How can a small helical protein hold on to a surface made mostly of loops, where positive charges, negative charges and aromatic rings lie close together? A side chain that suits one neighbor may repel the next. That is the problem posed by this site on the target, a phosphotyrosine protein phosphatase I domain-containing protein.

Target sequence: MKLLFVCSRNKWRSLTAEHLFNALEGYQVRSAGTEDAARIKVNEGHIGWADLIFAMEKKHVRRLQDKFPHMLQGKLIVCLGIPDEYGYMDEELIETLRSSVSEYIEIP

Starting minibinder, 73 residues: SLLEKRIEVLKQVIKMLEDGMEVDEKDAQKVLNEKYIKELAKGFSKEAVEKALKDQKAFYEFLKELLEALESQ

Computed backbone of the complex, before any changes:
């Protein structure tokens, strides 16, 4: 199952999610950002690749829908509601990611 | 242990900077406001922390000082 995590700049939140979940068997995990200056900017390849998309905030969902309106038809996009307040591998961020993502996929 | 996890996270952030990742003041605030890192930073002057927030080279050097302090325990 192919998981894509999306935030604005792909430095902290979505990169943490990629690191955290990439070790799970049965999952392939990537991350990207919606801004032009992102570490890795989301593109059609990411959207076509993903089975399930986790966005950190509602604005990321809207940006994806605005940019990829036809490709997102029929794709499951989940908004996690995680604010832009965390650095890489922050403990509170990790706990929130594990709790929120576990509602949608099996996590050990 | 939590200490070992924080050492590894600091090493990873330092590596990202060495590989060319740019950090602005908001980025530095997020890294330095992490619960455990913030507690460690109390051992440093307010001026050192403020400089680290505003200057990417100072931020990098400050993270290396934090790492050295942790590893000397």
């Amino acid at each position: 199952m192919k998981l894509l995590f999306v935030c604005s700049r792909n430095k902290w939140r979505s990169l943490t999610a990629e690191h955290l979940f990439n070790a799970l068997e049965g999952y392939q995990v990537r991350s990207a950002g919606t801004e032009d200056a992102a570490r890795i900017k989301v593109n059609e390849g990411h959207i076509g690749w993903a089975d399930l998309i986790f966005a950190m905030e509602k604005k990321h969902v809207r940006r994806l829908q605005d940019k990829f309106p036809h490709m997102l038809q029929g794709k499951l996009i989940v908004c996690l509601g995680i604010p832009d307040e965390y650095g890489y591998m922050d403990e509170e961020l990790i706990e929130t990611l594990r709790s929120s993502v576990s509602e949608y996929i099996e996590i050990p | 242990s939590l200490l070992e996890k924080r050492i590894e996270v600091l090493k990873q952030v330092i590596k990202m900077l060495e590989d060319g990742m740019e950090v602005d003041e908001k980025d530095a605030q997020k890294v330095l406001n992490e619960k455990y890192i913030k507690e460690l930073a109390k051992g440093f002057s307010k001026e050192a922390v403020e400089k680290a927030l505003k200057d990417q080279k100072a931020f990098y050097e400050f993270l290396k000082e934090l790492l050295e302090a942790l590893e000397s325990q």

The site includes the basic Arg9, Lys11 and Arg39, the acidic Asp84, Glu85, Asp90 and Glu91, and the aromatic Trp12, Tyr86 and Tyr88. Every structure and effect on binding described here is computed, not measured. Each step mutates the parent, the best design up to that point, and is judged against it.

## Step 1: K30Q

True or false: K30Q would cost the binder some of its binding.

Result: False; it is predicted to gain a great deal, and becomes the parent.

In the binder's second helix, Lys30 forms a salt bridge with target Asp84 but sits near the positive Arg9. Gln30 hydrogen-bonds to the target's Asp84, including its backbone, lies against Trp12 and Tyr86, and makes a backbone-to-backbone bond with Gly87. Binder Lys26 now supplies a salt bridge to Asp84. The neutral amide probably helps by relieving repulsion while adding hydrogen bonds.

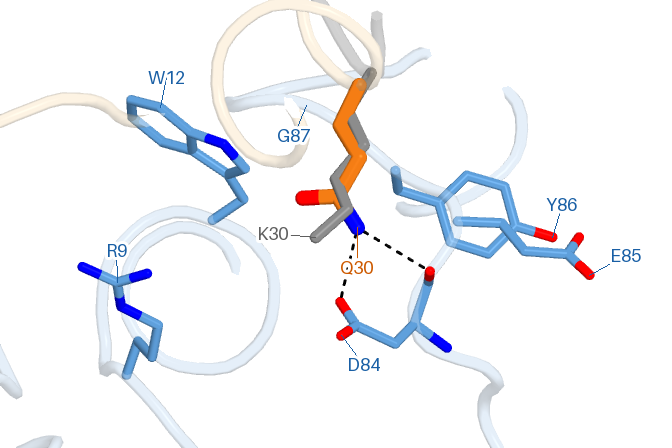
K30Q, with the old side chain in gray, the new one in orange, and target residues including Arg9, Trp12 and Asp84 in blue. Here and below, any dashes link polar atoms that lie close in one sampled model; some don't hold up in repeat predictions, and the text doesn't count them.

## Step 2: Q30M

Which direction does binding move with Q30M?

Result: Steeply downward, in the prediction.

Met30 fits against target Trp12, Asp84, Glu85 and Tyr86, but the hydrogen bonds to Asp84 and Gly87 are gone. Packing alone seems a poor substitute for glutamine's polar contacts with this loop.

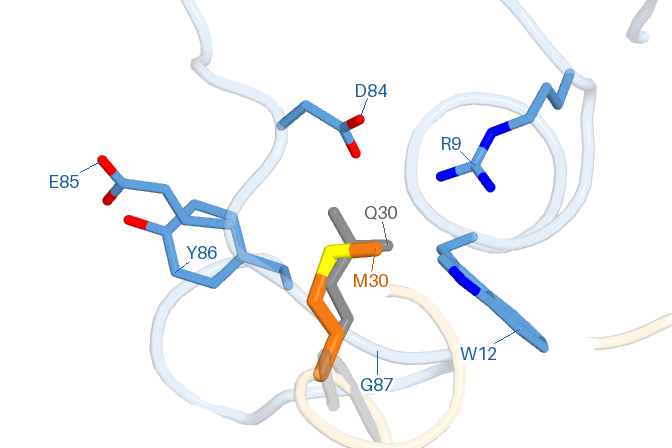
Q30M beside target Trp12, Asp84, Glu85, Tyr86 and Gly87.

## Step 3: R6F

What's the likely effect of R6F?

Result: A predicted loss in binding.

Arg6, in the binder's first helix, rests against target Glu91 and forms a salt bridge with it. Phe6 finds no lasting contact, presumably because an uncharged ring has little to offer a carboxylate.

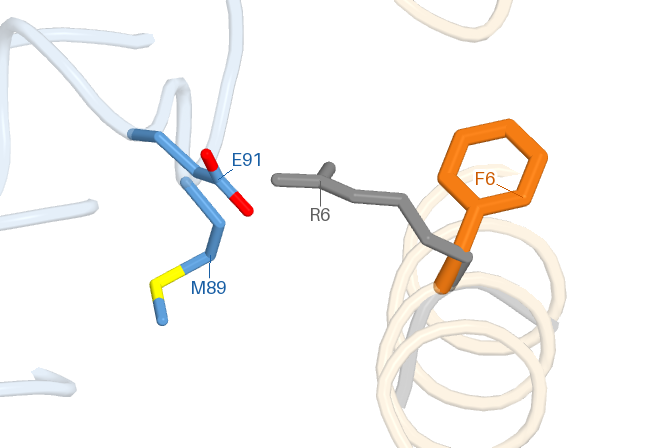
R6F with target Met89 and Glu91.

## Step 4: Q12M+K26H+Q30N

Will Q12M+K26H+Q30N let the binder engage the target more strongly?

Result: No, less strongly, as modelled.

In the first helix, Met12 touches target Tyr88 without the hydrogen bond that Gln12 makes. In the second, His26 trades the salt bridge to target Asp84 for hydrogen bonds to Arg9 and Asp84. The shorter Asn30 still bonds to Asp84 but loses Trp12 and the links to the target backbone. The blame cannot be assigned to any one mutation.

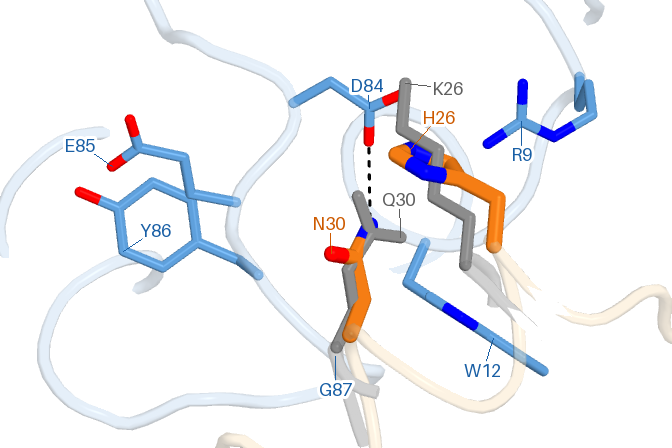
Q30N and K26H near target Arg9, Trp12, Asp84 and Tyr86.

## Step 5: V23L

Suppose someone swapped in V23L. Would that be an upgrade for binding?

Result: No, a severe predicted downgrade.

Val23, in the loop between the binder's first two helices, leans on target Trp12. With leucine, the binder can no longer be placed reliably, so there are no new contacts to read. The space beside the ring may be too tight for a longer side chain.

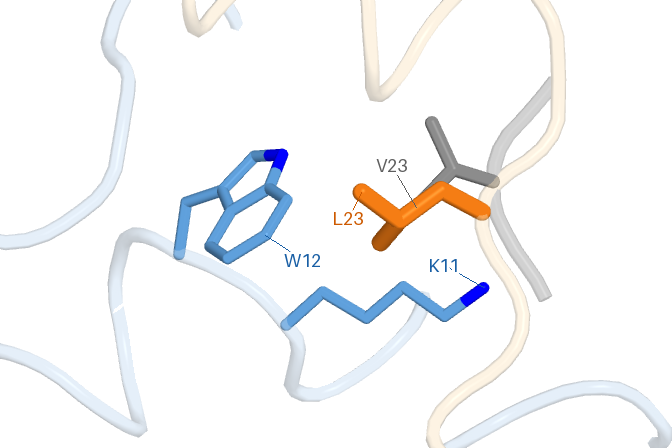
V23L with target Lys11 and Trp12.

## Step 6: M21I

True or false: M21I would weaken the binder's hold on the target.

Result: True, much of the predicted binding is lost.

Met21, in the same binder loop, touches target Lys11, Trp12 and Arg39. The isoleucine variant yields no trustworthy bound arrangement. Isoleucine is also hydrophobic, but it branches right next to the backbone, a shape that may not fit here.

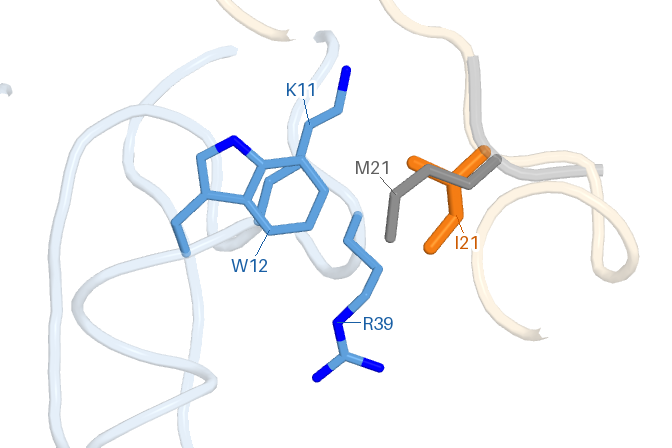
M21I, overlaid on the parent's pose, with target Lys11, Trp12 and Arg39.

## Step 7: V31S

Which way does binding move with V31S?

Result: Far downward, by the computation.

Val31, in the binder's second helix, is another nonpolar neighbor of target Trp12. With serine, the binder's position becomes uncertain. A small polar side chain plausibly leaves the large indole ring poorly covered.

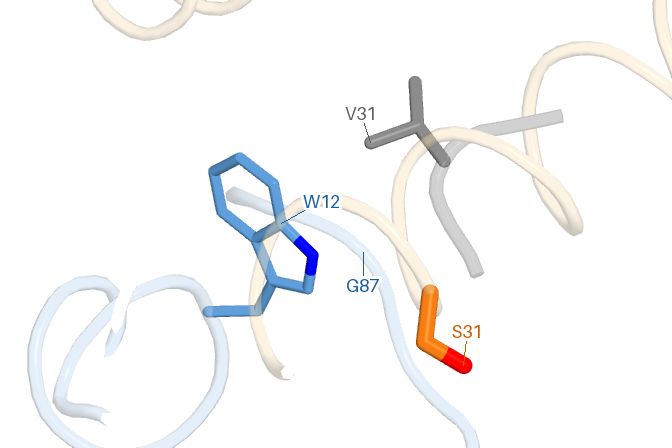
V31S, superimposed on the parent's pose, with target Trp12 and Gly87.

## Step 8: K26N

What effect is K26N likely to have?

Result: A loss in binding is expected.

Binder Lys26 pairs with target Asp84, whereas Asn26 only grazes Asp84 and Arg9. Asparagine probably lacks both the reach and the charge to replace that salt bridge.

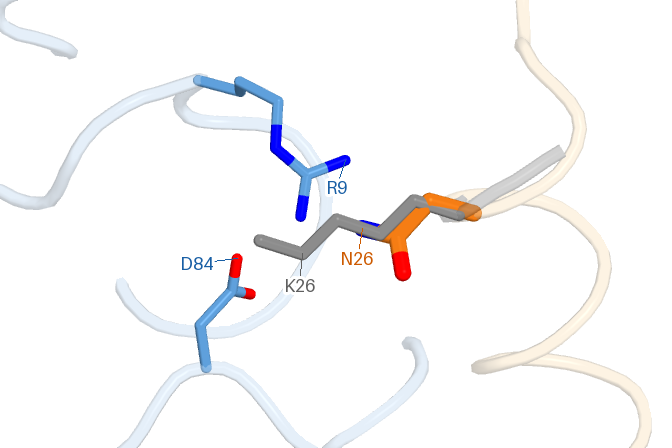
K26N with target Arg9 and Asp84.

## Step 9: Q12N

Will Q12N give the binder a stronger grip?

Result: No, a weaker one is predicted.

Binder Gln12 lies against target Tyr88 and hydrogen-bonds to it. Asn12 keeps the packing but not the bond. Asparagine is also less favorable in a helix, so the missing bond need not be the cause.

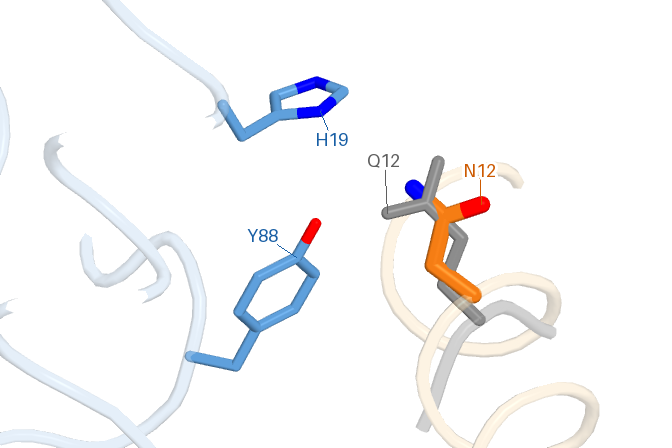
Q12N with target His19 and Tyr88.

## Step 10: Q12E

Suppose Q12E went in instead. Would that be an upgrade?

Result: Yes, a predicted upgrade, and this variant becomes the parent.

Glu12 makes the same kinds of contact with target Tyr88 as glutamine does. Elsewhere, binder Glu34 gains a hydrogen bond to the backbone of target Glu91, while also approaching its negative charge. These contacts do not clearly explain the gain.

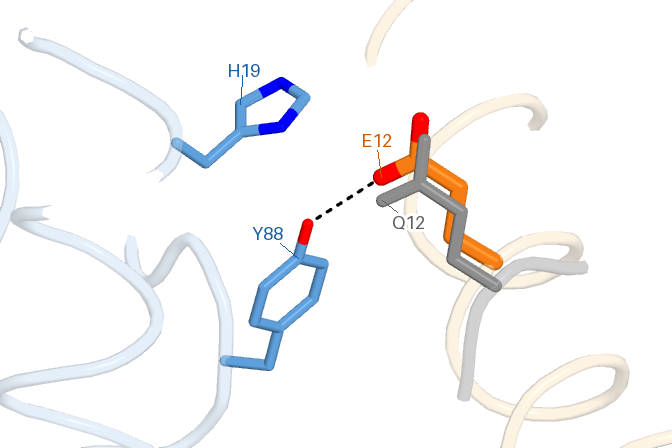
Q12E with target His19 and Tyr88.

## Step 11: D27W+Q30V+E34Y

True or false: D27W+Q30V+E34Y would cost the binder some binding.

Result: True, and the computed loss is large.

In the parent's second helix, Asp27 forms salt bridges with target Arg9 and Lys11 and contacts Trp12, while Gln30 bonds to Asp84 and Gly87. Glu34, in the following loop, touches target Asp90. The variant has no dependable placement. Removing so many polar partners is a plausible cause, though the three effects cannot be separated.

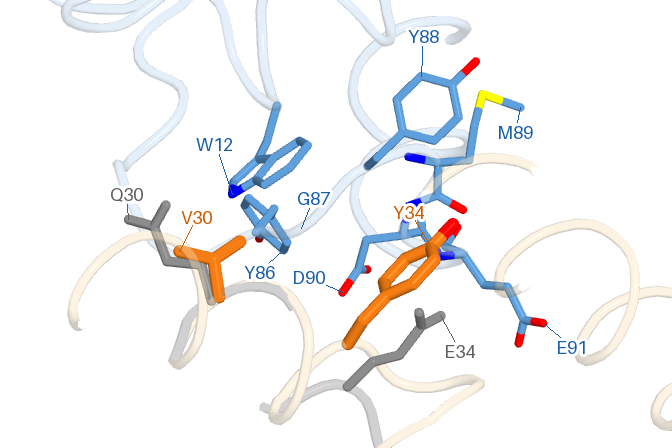
Q30V and E34Y, laid onto the parent's pose, with target Trp12 and Tyr86 through Glu91.

## Step 12: R6D

In which direction does R6D move binding?

Result: Sharply downward, as modelled.

The salt bridge to target Glu91 disappears, and Asp6 has no stable partner. Binder Gln30 and Glu34 also lose their bonds to the target backbone at Gly87 and Glu91. Reversing the charge probably turns attraction into repulsion and unsettles the contacts nearby.

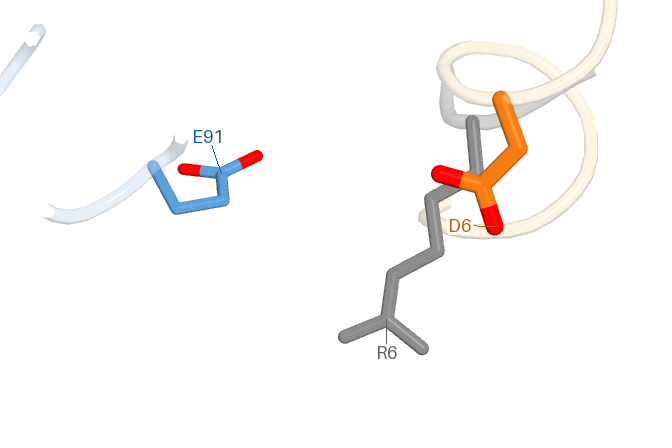
R6D with target Glu91.

## Step 13: M21L+V31I+E34M

What's the likely effect of M21L+V31I+E34M?

Result: A predicted gain in binding, and all three mutations pass into the parent.

Leu21 keeps methionine's contacts with target Lys11, Trp12 and Arg39. Ile31 holds Trp12 and also reaches target Gly87 and Tyr88. Met34 settles against target Gly87 and Asp90, giving up a hydrogen bond but removing a negative charge near Asp90 and Glu91. Binder Asp24 loses its salt bridge to target Arg9. Broader packing and less repulsion may outweigh those losses, but the credit belongs to the set.

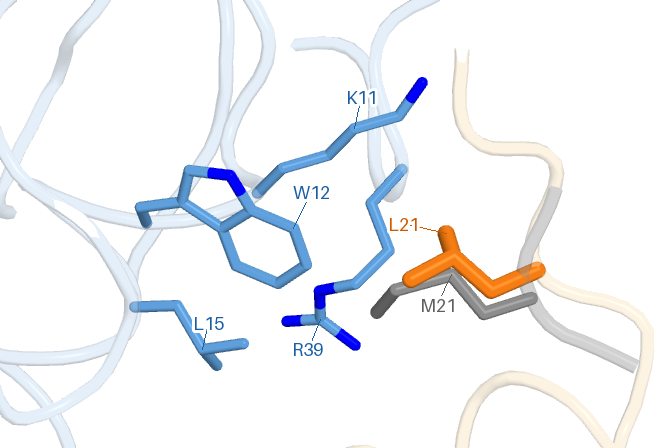
M21L with target Lys11, Trp12, Leu15 and Arg39.

## Step 14: E12D

Will E12D let the binder engage more strongly?

Result: No, about as strongly in the prediction, so the parent stays.

The shorter Asp12 still touches target Tyr88 but no longer hydrogen-bonds to it. That bond appears dispensable in this parent.

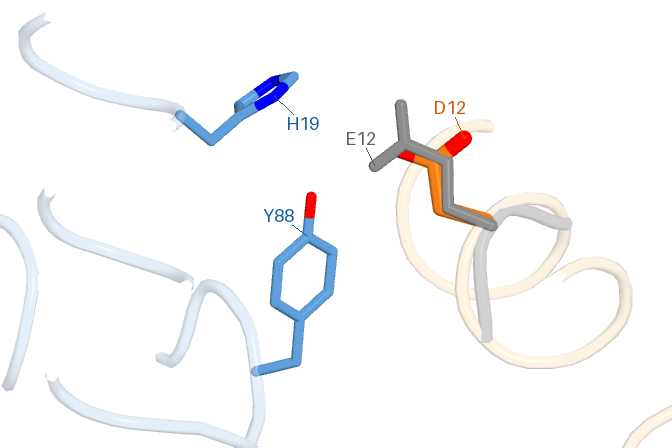
E12D with target His19 and Tyr88.

## Step 15: L2N+L21Y+M34Q

Suppose someone swapped in L2N+L21Y+M34Q. Would binding be upgraded?

Result: No, the computation shows a downgrade.

Leu2, early in the first helix, only brushes target Glu91, and Asn2 makes no persistent contact. Tyr21 hydrogen-bonds to target Arg39 but leaves Lys11 and Trp12, while Gln34 keeps Asp90 and loses Gly87. Binder Tyr36 parts from Glu91, although Asp24 regains its bridge to Arg9. Thinner packing may be responsible, with no single mutation identifiable as the cause.

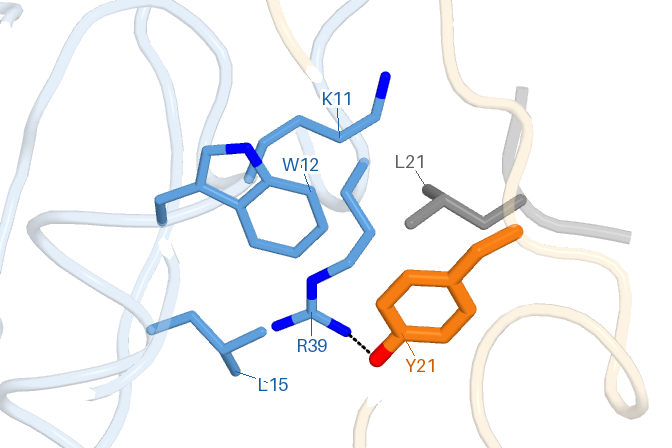
L21Y with target Lys11, Trp12, Leu15 and Arg39.

## Step 16: E22P

True or false: E22P would cost the binder some of its binding.

Result: False; predicted binding is about the same, and the parent is kept.

Glu22, in the binder's loop, bonds to target Lys11 through its backbone, and Pro22 does too, which may be why the side chain matters little. Binder Leu21 loses touch with Lys11, while Asp24 recovers its salt bridge to target Arg9.

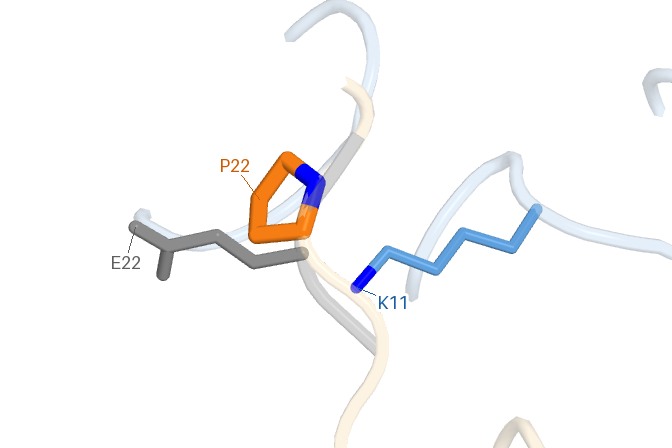
E22P with target Lys11.

## Step 17: E12I

Which direction does binding move with E12I?

Result: Nowhere; the prediction stays roughly flat, and Glu12 remains.

Ile12 rests against target Tyr88 with neither glutamate's charge nor its hydrogen bond. Nonpolar contact with the ring seems to serve about as well.

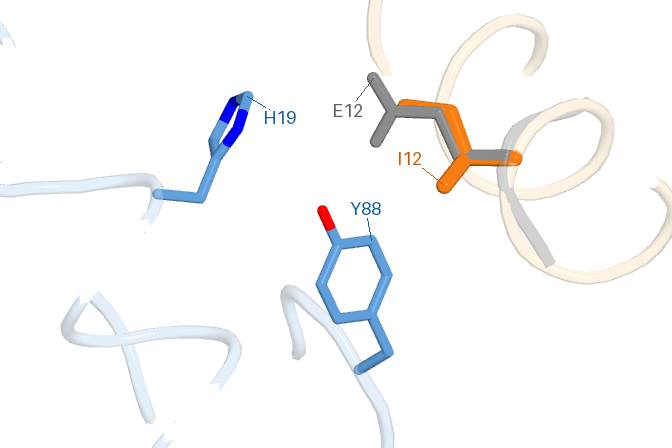
E12I with target His19 and Tyr88.

## Step 18: E12Y

What is E12Y likely to do?

Result: No real change in binding is expected, and the parent stands.

Tyr12 loses the hydrogen bond to target Tyr88, keeps the packing, and extends to target His19. The added contact brings no evident net benefit.

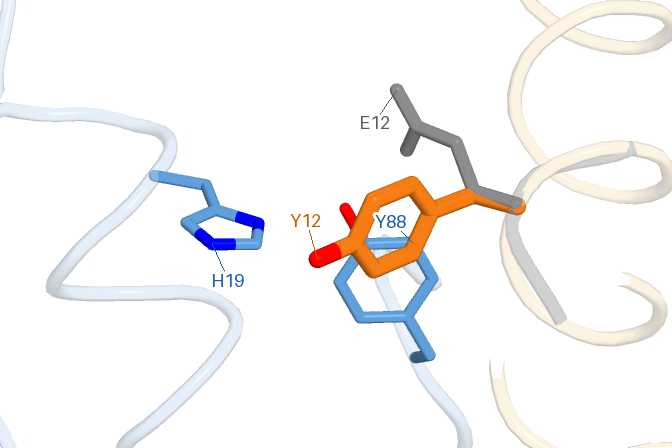
E12Y with target His19 and Tyr88.

## What the predictions favor

The best design is the one from step 13, carrying Q12E+M21L+K30Q+V31I+E34M relative to the start. Its predicted binding is far better than the starting design's, and its interface is modelled with confidence.

Its sequence: SLLEKRIEVLKEVIKMLEDGLEVDEKDAQQILNMKYIKELAKGFSKEAVEKALKDQKAFYEFLKELLEALESQ

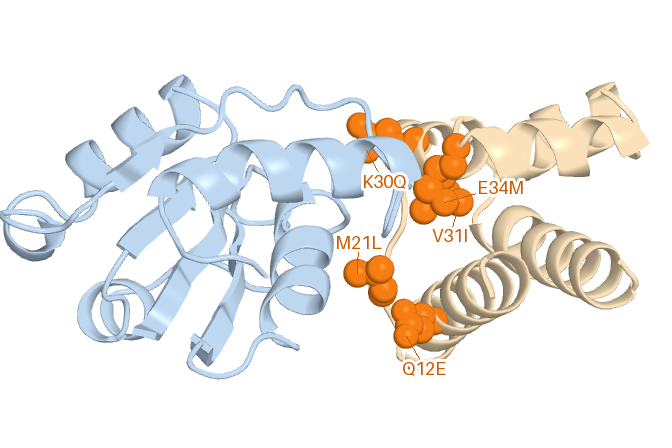
The whole final complex, with the target in pale blue, the binder in pale orange, and side chains that differ from the start as orange spheres.

Around target Trp12 and Tyr88, the predictions favor closely fitted nonpolar side chains. Binder Leu21, Val23 and Ile31 surround Trp12, while Val9, Val13 and Met16, which were never varied, line Tyr88. Shape appears to matter as well as hydrophobicity: isoleucine at 21, leucine at 23 and serine at 31 are each strongly disfavored.

Beside that core, they favor polar groups matched to their neighbors. Binder Arg6 pairs with target Glu91, Lys26 with Asp84, and Asp27 with Arg9 and Lys11, though Asp27 was changed only in combination. Binder position 30, near both charges, does best with glutamine, which is neutral and long enough to bond to the target backbone. Methionine at 34, beside the target's acidic Asp90, is favored as part of a set. Binder position 22 accepts proline, and in the best design position 12 accepts acidic, branched or aromatic side chains, although asparagine there hurt an earlier parent.

The changes to avoid are those that disturb the fit around target Trp12, remove the binder's positive charges at 6 and 26, or give up the hydrogen bonds of its Gln30.